# Side-chain edits in a nanobody against a PA2169 family protein

The target was a PA2169 family four-helix-bundle protein from Flavobacterium sp.

Target sequence: MDIEKTIEAFNSLIVINNDRIEGYKTAEAEAKETDLKMLFSDFMETSVQNRKELVAEVKRLDGTPDEGTRVTGKFFRVWMDVKASFTGNDRKAILESCEYGENVILDNYKNILIQDHQDTNSVEQDLLNKQYALLKVDHDKVKQLIEAIEHEKRLTE

Starting nanobody, numbered sequentially rather than by an antibody scheme: EVQLVESGGGVVQPGGSLRLSCAASGFDLSLYTMSWVRQAPGKGPEWVSRINRSGDSIYYADSVKGRFTISRDNSKNTLYLQMNSLRPEDTALYYCARWWGFEVPIESSSQGTLVTVSS

Computed backbone of the complex, before any changes:
């Protein structure tokens, strides 16, 4: 993969991880339910670690890491929409909005991984695959919580 | 394929100590926040403790706070629970679980380890 394209791709992931950190930081502070506070804190930590690794890799490639959230970035609006849904204080609606935002970041990782069609593993591919796996676990946890709410509703007829 | 094997249970007198282990295989423990869950005879499952991926965020149920210590060794794919100052009400089957404390279901591959506290 071209080094300049790699730096650009990694910077786009830095931005979306920054947006995710800010979204869940606010959500954790405003949540009333203890288990949601724990969930949002875990999700924020996933992105804090992902960002640290991406910044280090951009520096290793002699690039300039994107050090902040961009107000006009294409993923900023996604996380603003997720964050805005929290004011409804409806557990299911909040979790569904989180799942939507999680799908966006997962799709971003997939698109970058697909653009590199090489069969051989590289340091960059291994890093992105690891980060994708961590985000996938976070997404699956949200999905399981939504399914638990749906199951309970079925039992009450 | 996915397996969680708990060990270290036994019979102990009140005030005693035990250390439980949970050996994971078929998956990478380091990807998951992990928890301990217990089920006393005739009762539903009760969440005991949870620990995030890095081990720097830890929570305990009020009933065990100050007496139990959760830890993990990701390089050994293993989770631990140090239980001190044990009481009869700690008698239960203890399970580890991958899914963080929003669910109390015991993993289908988990056998549990029995802790009995009696004089």
């Amino acid at each position: 993969m071209d080094i300049e394209k790699t730096i650009e791709a990694f910077n786009s992931l830095i931005v979306i991880n920054n947006d995710r950190i800010e979204g869940y930081k606010t959500a954790e502070a405003e949540a009333k339910e203890t288990d949601l506070k724990m969930l949002f804190s875990d999700f924020m930590e996933t992105s804090v670690q992902n960002r640290k690794e991406l910044v280090a890799e951009v520096k290793r490639l002699d690039g300039t890491p994107d050090e902040g959230t961009r107000v006009t970035g294409k993923f900023f609006r996604v996380w603003m929409d997720v964050k805005a849904s929290f004011t409804g204080n409806d557990r299911k609606a909040i979790l569904e909005s989180c799942e939507y935002g999680e799908n966006v970041i997962l799709d971003n990782y997939k698109n970058i991984l697909i653009q590199d069609h090489q069969d051989t593993n590289s340091v960059e591919q291994d890093l992105l695959n690891k980060q994708y796996a961590l985000l996938k676990v976070d997404h699956d946890k949200v999905k399981q919580l939504i399914e638990a709410i749906e199951h309970e509703k079925r039992l009450t007829e | 394929e996915v397996q969680l094997v708990e060990s270290g249970g036994g019979v102990v007198q009140p005030g005693g100590s035990l250390r439980l282990s949970c050996a994971a295989s078929g998956f990478d423990l380091s990807l998951y926040t992990m928890s301990w869950v217990r089920q006393a005879p005739g009762k539903g499952p009760e969440w005991v403790s949870r620990i995030n991926r890095s081990g720097d965020s830890i929570y305990y149920a009020d009933s065990v706070k100050g007496r139990f210590t959760i830890s993990r060794d990701n390089s050994k794919n293993t989770l631990y629970l140090q239980m001190n100052s044990l009481r009869p009400e700690d008698t239960a089957l203890y399970y580890c679980a991958r899914w963080w404390g929003f669910e109390v279901p015991i993993e289908s591959s988990s056998q549990g380890t029995l802790v009995t506290v009696s004089s």

All structures were predicted, and every statement about binding rests on a computed assessment of their interfaces, not on measurement.

## L31M

The L31M edit, in the nanobody's first complementarity-determining region (CDR1), was predicted to strengthen binding. Leu31 had rested against the target's Leu134 alone, whereas Met31 also reached Ala133 and Val137 on the same helix. Methionine is longer than leucine and unbranched, which probably let it lie along more of this nonpolar patch. The mutant became the working design.

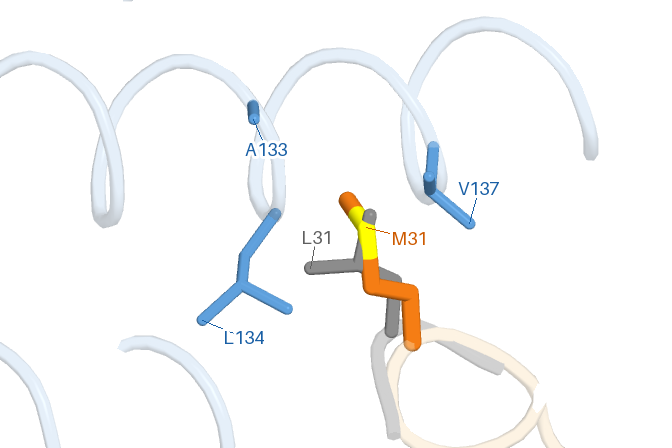
L31M is shown with the old side chain in gray, the new one in orange, and the target's Ala133, Leu134 and Val137 in blue. In every panel, a dashed line is a polar contact in that particular model; a bond that most other predictions lack is treated as absent in the text.

## F102Y

With F102Y in CDR3, the nanobody was far less likely to bind, by the model. Phe102 had lain against Thr34, Asp35 and Met38 of the target, but the mutant could not be placed with confidence. Tyrosine adds only a hydroxyl, which may have lacked room or a hydrogen-bonding partner, although no reliable structure was available to show this. Phe102 was retained.

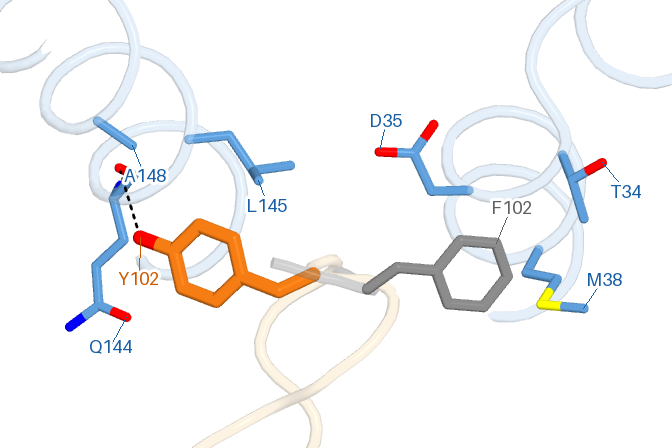
F102Y is shown beside target residues including Thr34, Asp35, Met38 and Leu145.

## T33H

T33H, in CDR1, was predicted to weaken binding sharply and was set aside. Thr33 had formed a hydrogen bond with the target's Asp42, and with histidine no dependable binding arrangement emerged. An imidazole ring can also bond to a carboxylate, but it needs much more space than threonine, so crowding was a plausible cause.

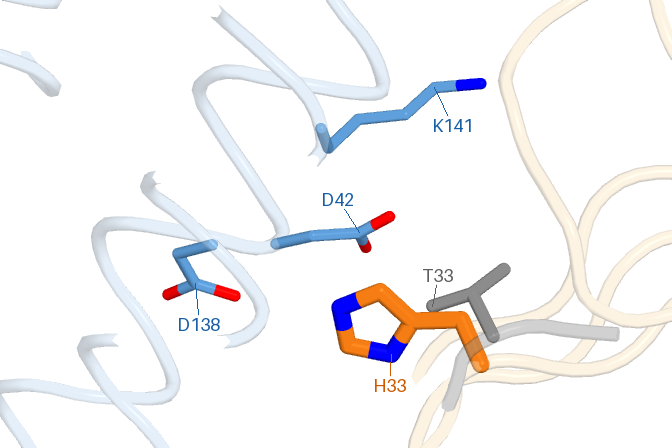
T33H is shown with the target's Asp42, Asp138 and Lys141.

## D56S

By the model, the CDR2 edit D56S made the nanobody more likely to bind. Asp56 had no consistent target contact in the working design, and in the starting design it had sat near the target's Glu45, another negative charge. Ser56 formed a hydrogen bond with that glutamate.

The gain could have come from relieving repulsion, from adding the bond, or from both, since a neutral hydroxyl can donate a hydrogen to an acid that a carboxylate would repel. The working design now carried L31M/D56S.

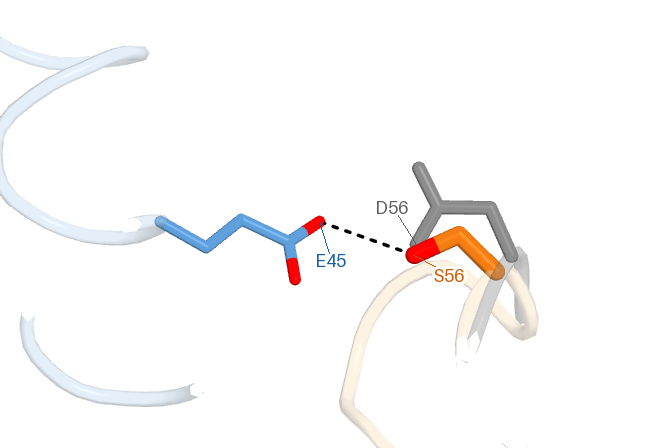
D56S is shown next to Glu45 of the target.

## F102S

A large predicted weakening of binding followed F102S. The phenyl ring had covered the target's Thr34, Asp35 and Met38, and without it the model found no convincing placement for the nanobody. Small, polar serine presumably could not replace that broad packing surface. Taken with F102Y, this suggested a need for both the bulk and the nonpolar tip of phenylalanine, which stayed in place.

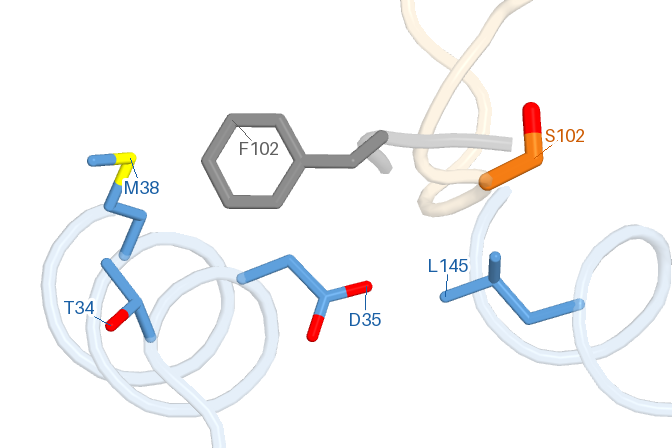
The F102S mutant is laid onto the working design's pose, with the target's Thr34, Asp35, Met38 and Leu145.

## T33S

The T33S mutant was about as likely to bind as the working design, by the model. Ser33 preserved threonine's hydrogen bond to the target's Asp42 and added one to Lys141. Threonine's methyl group thus seemed dispensable, and the extra bond brought no evident benefit, perhaps because polar groups must give up bonds to water in order to pair with each other. The edit was not carried forward.

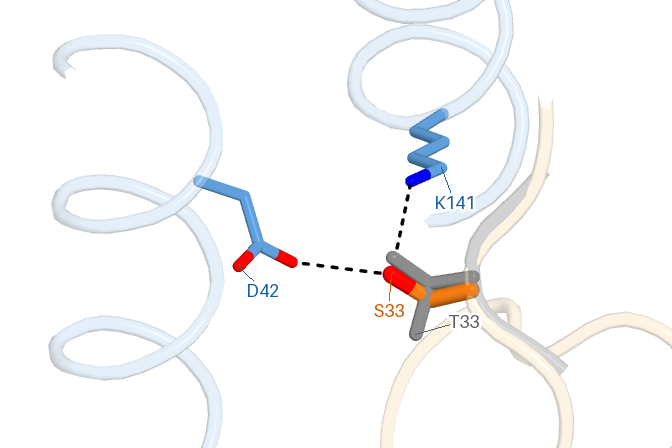
T33S is shown alongside target residues Asp42 and Lys141.

## W100G

Predicted binding was essentially unchanged by W100G in CDR3. Trp100 had leaned on the target's Lys141 and Gln144, while Gly100 only grazed Leu145. The contacts did not explain why so large a side chain could be removed at so little cost, but the result showed that a visible contact need not be an important one. The working design kept Trp100.

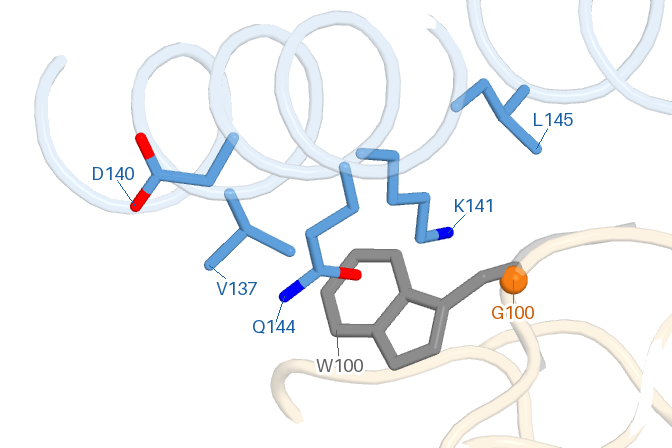
W100G is shown with the target's Val137, Asp140, Lys141, Gln144 and Leu145.

## M31I

M31I left the nanobody much less likely to bind, by the model. Met31 had spanned Ala133, Leu134 and Val137 of the target, whereas the isoleucine mutant gave no trustworthy complex. Leucine and methionine had both been accommodated here, so nonpolar character alone was evidently insufficient. Isoleucine branches right beside the backbone, which may have crowded the target helix or altered the CDR1 loop. Met31 remained.

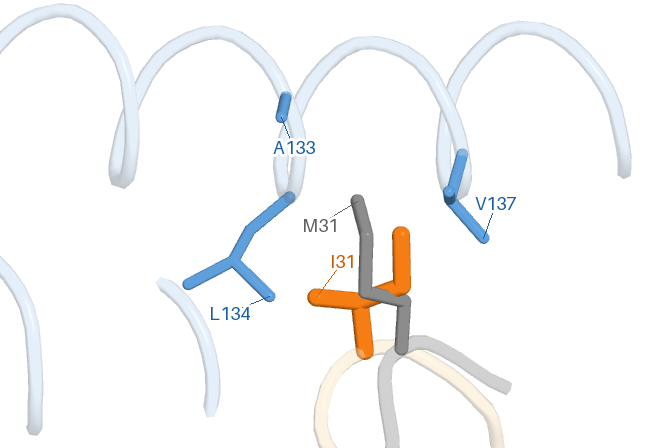
M31I is shown against Ala133, Leu134 and Val137 of the target.

## R50H

At the start of CDR2, R50H was predicted to weaken binding. Arg50 had packed against the target's Met38 and formed a salt bridge with Asp42. His50 still met Met38, and the nanobody's framework residue Trp47 gained a contact there too, but the salt bridge gave way to a hydrogen bond.

Histidine is shorter and mostly uncharged at neutral pH, so the likely cost was the lost charge pairing, which the added packing did not repay. Arg50 was kept.

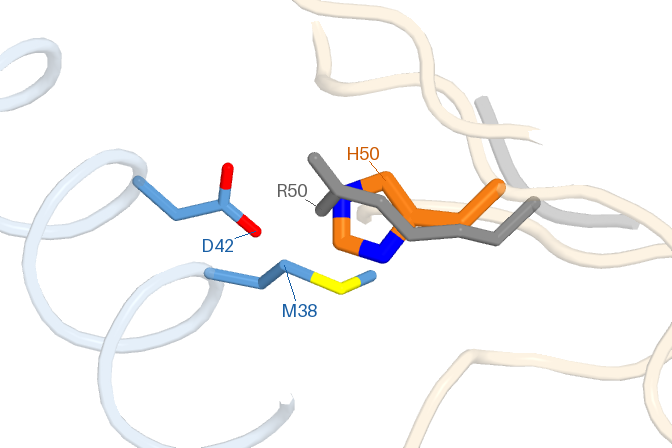
R50H is shown with target residues Met38 and Asp42.

## G101L

The model rated the CDR3 mutant G101L far less likely to bind, and it was dropped. Gly101 had only brushed the target's Asp35, and with leucine the nanobody's position became uncertain. The projecting side chain may have been too large for the space, or it may have disturbed the loop that presented the neighboring Phe102.

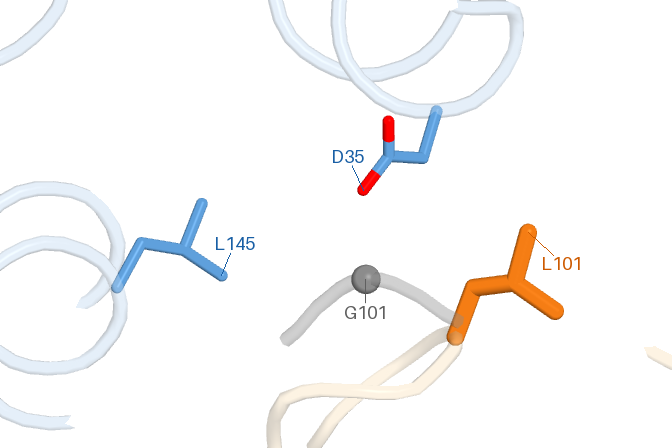
The G101L mutant is superimposed on the working design's pose, beside the target's Asp35 and Leu145.

## R53K

R53K, in CDR2, was predicted to weaken binding greatly. Arg53 had formed a salt bridge with the target's Asp138, made hydrogen bonds to Thr46 and the backbone of Leu134, and packed against Leu134, all despite the nearby positive charge of the target's Lys141. The lysine mutant had no reliable docked structure.

Lysine preserves the charge, but its single amino group cannot span several acceptors as arginine's flat guanidinium group can. That geometry probably mattered here, and Arg53 was retained.

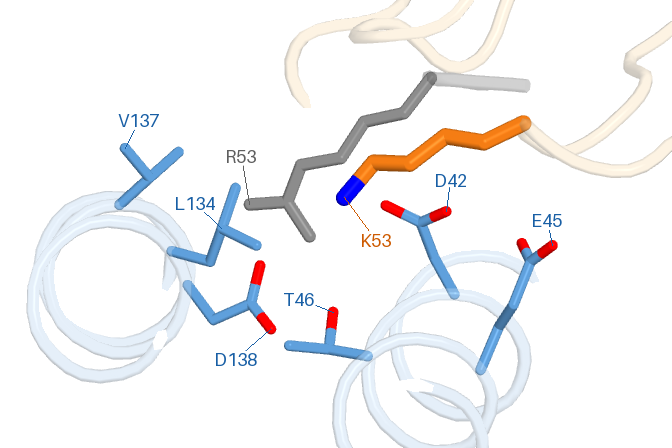
R53K is shown among target residues including Thr46, Leu134 and Asp138.

## R53H

With R53H, the nanobody was again far less likely to bind, by the model. No well-defined interface replaced the one in which Arg53 had linked the target's Thr46, Leu134 and Asp138. Histidine offers a flat group with hydrogen-bonding nitrogens but lacks arginine's reach and dependable charge. The two edits at this position together suggested that length, charge and multiple donors were needed in combination. The working design was unchanged.

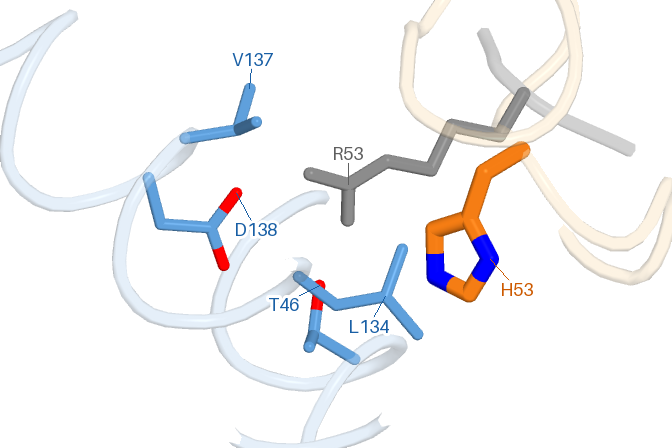
R53H is shown with the target's Thr46, Leu134, Val137 and Asp138.

## Y32R

Predicted binding fell steeply with Y32R in CDR1, and the edit was not kept. Tyr32 had rested on the target's Val137, part of the patch also covered by the nanobody's Met31, but the arginine mutant could not be positioned reliably. A flexible, charged side chain was probably a poor substitute for an aromatic ring against this nonpolar surface.

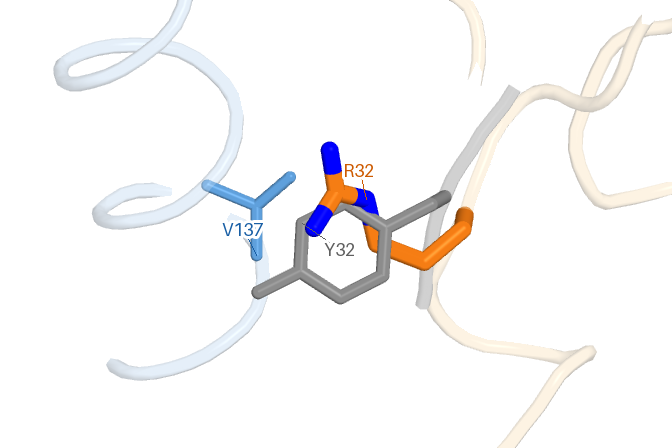
Y32R is shown next to the target's Val137.

## T33A

T33A made no appreciable difference to predicted binding. Ala33 gave up threonine's hydrogen bond and made only glancing contact with the target's Asp42, so that bond appeared to contribute little. Threonine, serine and alanine had now performed alike, while histidine had fared much worse, a pattern that pointed to small size as the main requirement. Thr33 stayed in the working design.

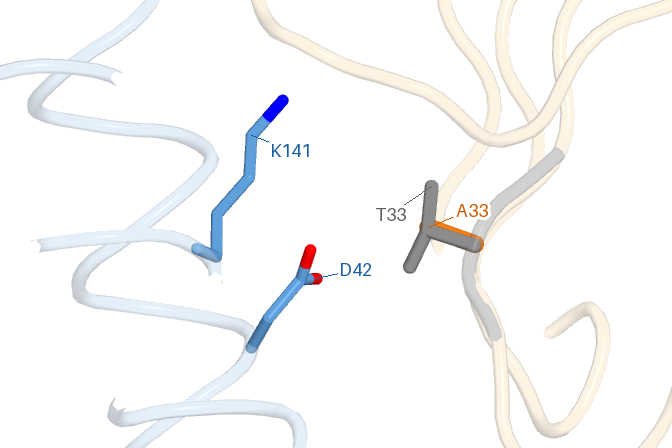
T33A is shown beside Asp42 and Lys141 of the target.

## G101P

G101P was predicted to strengthen binding greatly. Where Gly101 had scarcely reached the target's Asp35, Pro101 packed against both Asp35 and Leu145. Its CDR3 neighbors changed their contacts as well. Trp99 gained a backbone hydrogen bond with the target's Lys141, and Trp100 gained packing against Leu145. Phe102 gained a backbone hydrogen bond with the target's Asp35 while leaving Thr34 and Met38.

Proline's ring restricts the backbone and offers a compact nonpolar surface. Because leucine had done so poorly at this position, the benefit probably arose from a loop shape that fitted the target, rather than from nonpolar bulk alone. The edit joined the working design.

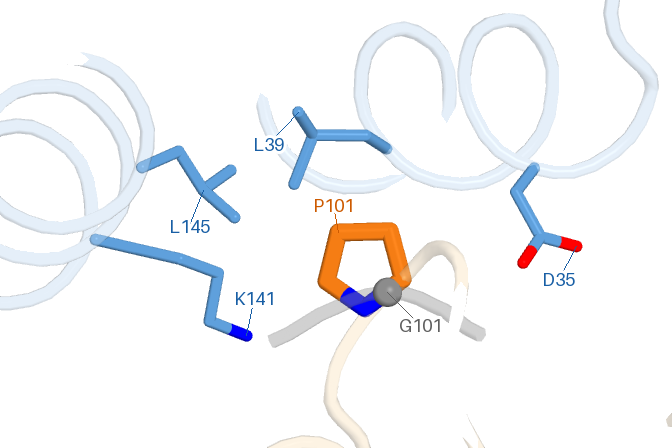
G101P is shown with the target's Asp35, Leu39, Lys141 and Leu145.

## L31M/D56S/G101P

The best design of the series carried L31M/D56S/G101P and was far more likely to bind than the starting nanobody, by the model. Its interface was predicted with confidence.

Final sequence: EVQLVESGGGVVQPGGSLRLSCAASGFDLSMYTMSWVRQAPGKGPEWVSRINRSGSSIYYADSVKGRFTISRDNSKNTLYLQMNSLRPEDTALYYCARWWPFEVPIESSSQGTLVTVSS

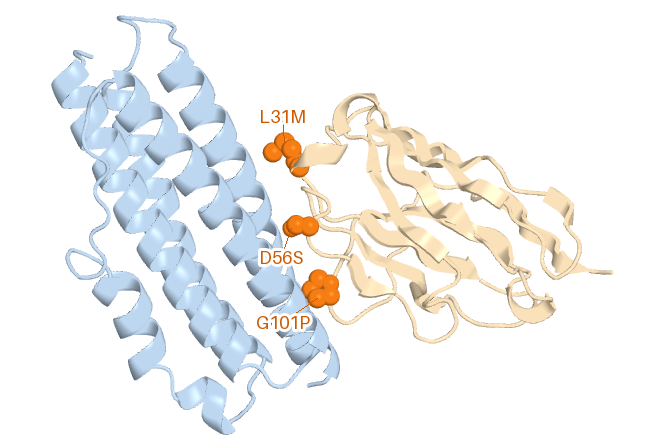
The whole final complex is shown with the target in pale blue, the nanobody in pale orange, and the side chains of L31M/D56S/G101P as orange spheres.

## What this target wants from a binder

The predictions favored arginines facing the acidic residues on the target's helices. The binder's Arg50 paired with Asp42, and its Arg53 paired with Asp138 while bonding to Thr46 and the Leu134 backbone. Near the target's Glu45, neutral serine was preferred to aspartate at binder position 56, although its hydrogen bond was not among the final contacts.

Nonpolar contacts depended on shape. In CDR1, the model favored flexible Met31 across the target's Ala133, Leu134 and Val137, with aromatic Tyr32 beside it. In CDR3, it favored proline at 101 and phenylalanine at 102, which finally lay against the target's Asp35, Leu36, Arg91 and Leu145. The binder's Tyr59 and Trp99 both covered the target's Met38, but neither was varied. Position 33 accepted each small residue tried, and Trp100 was dispensable, at least before Pro101 was introduced.

The predictions argued against isoleucine at 31, arginine at 32, histidine at 33, 50 or 53, lysine at 53, leucine at 101, and tyrosine or serine at 102. Several of these would pass as conservative edits, yet on this modelled surface, matching a side chain's general chemical class was often not enough without matching its reach and shape.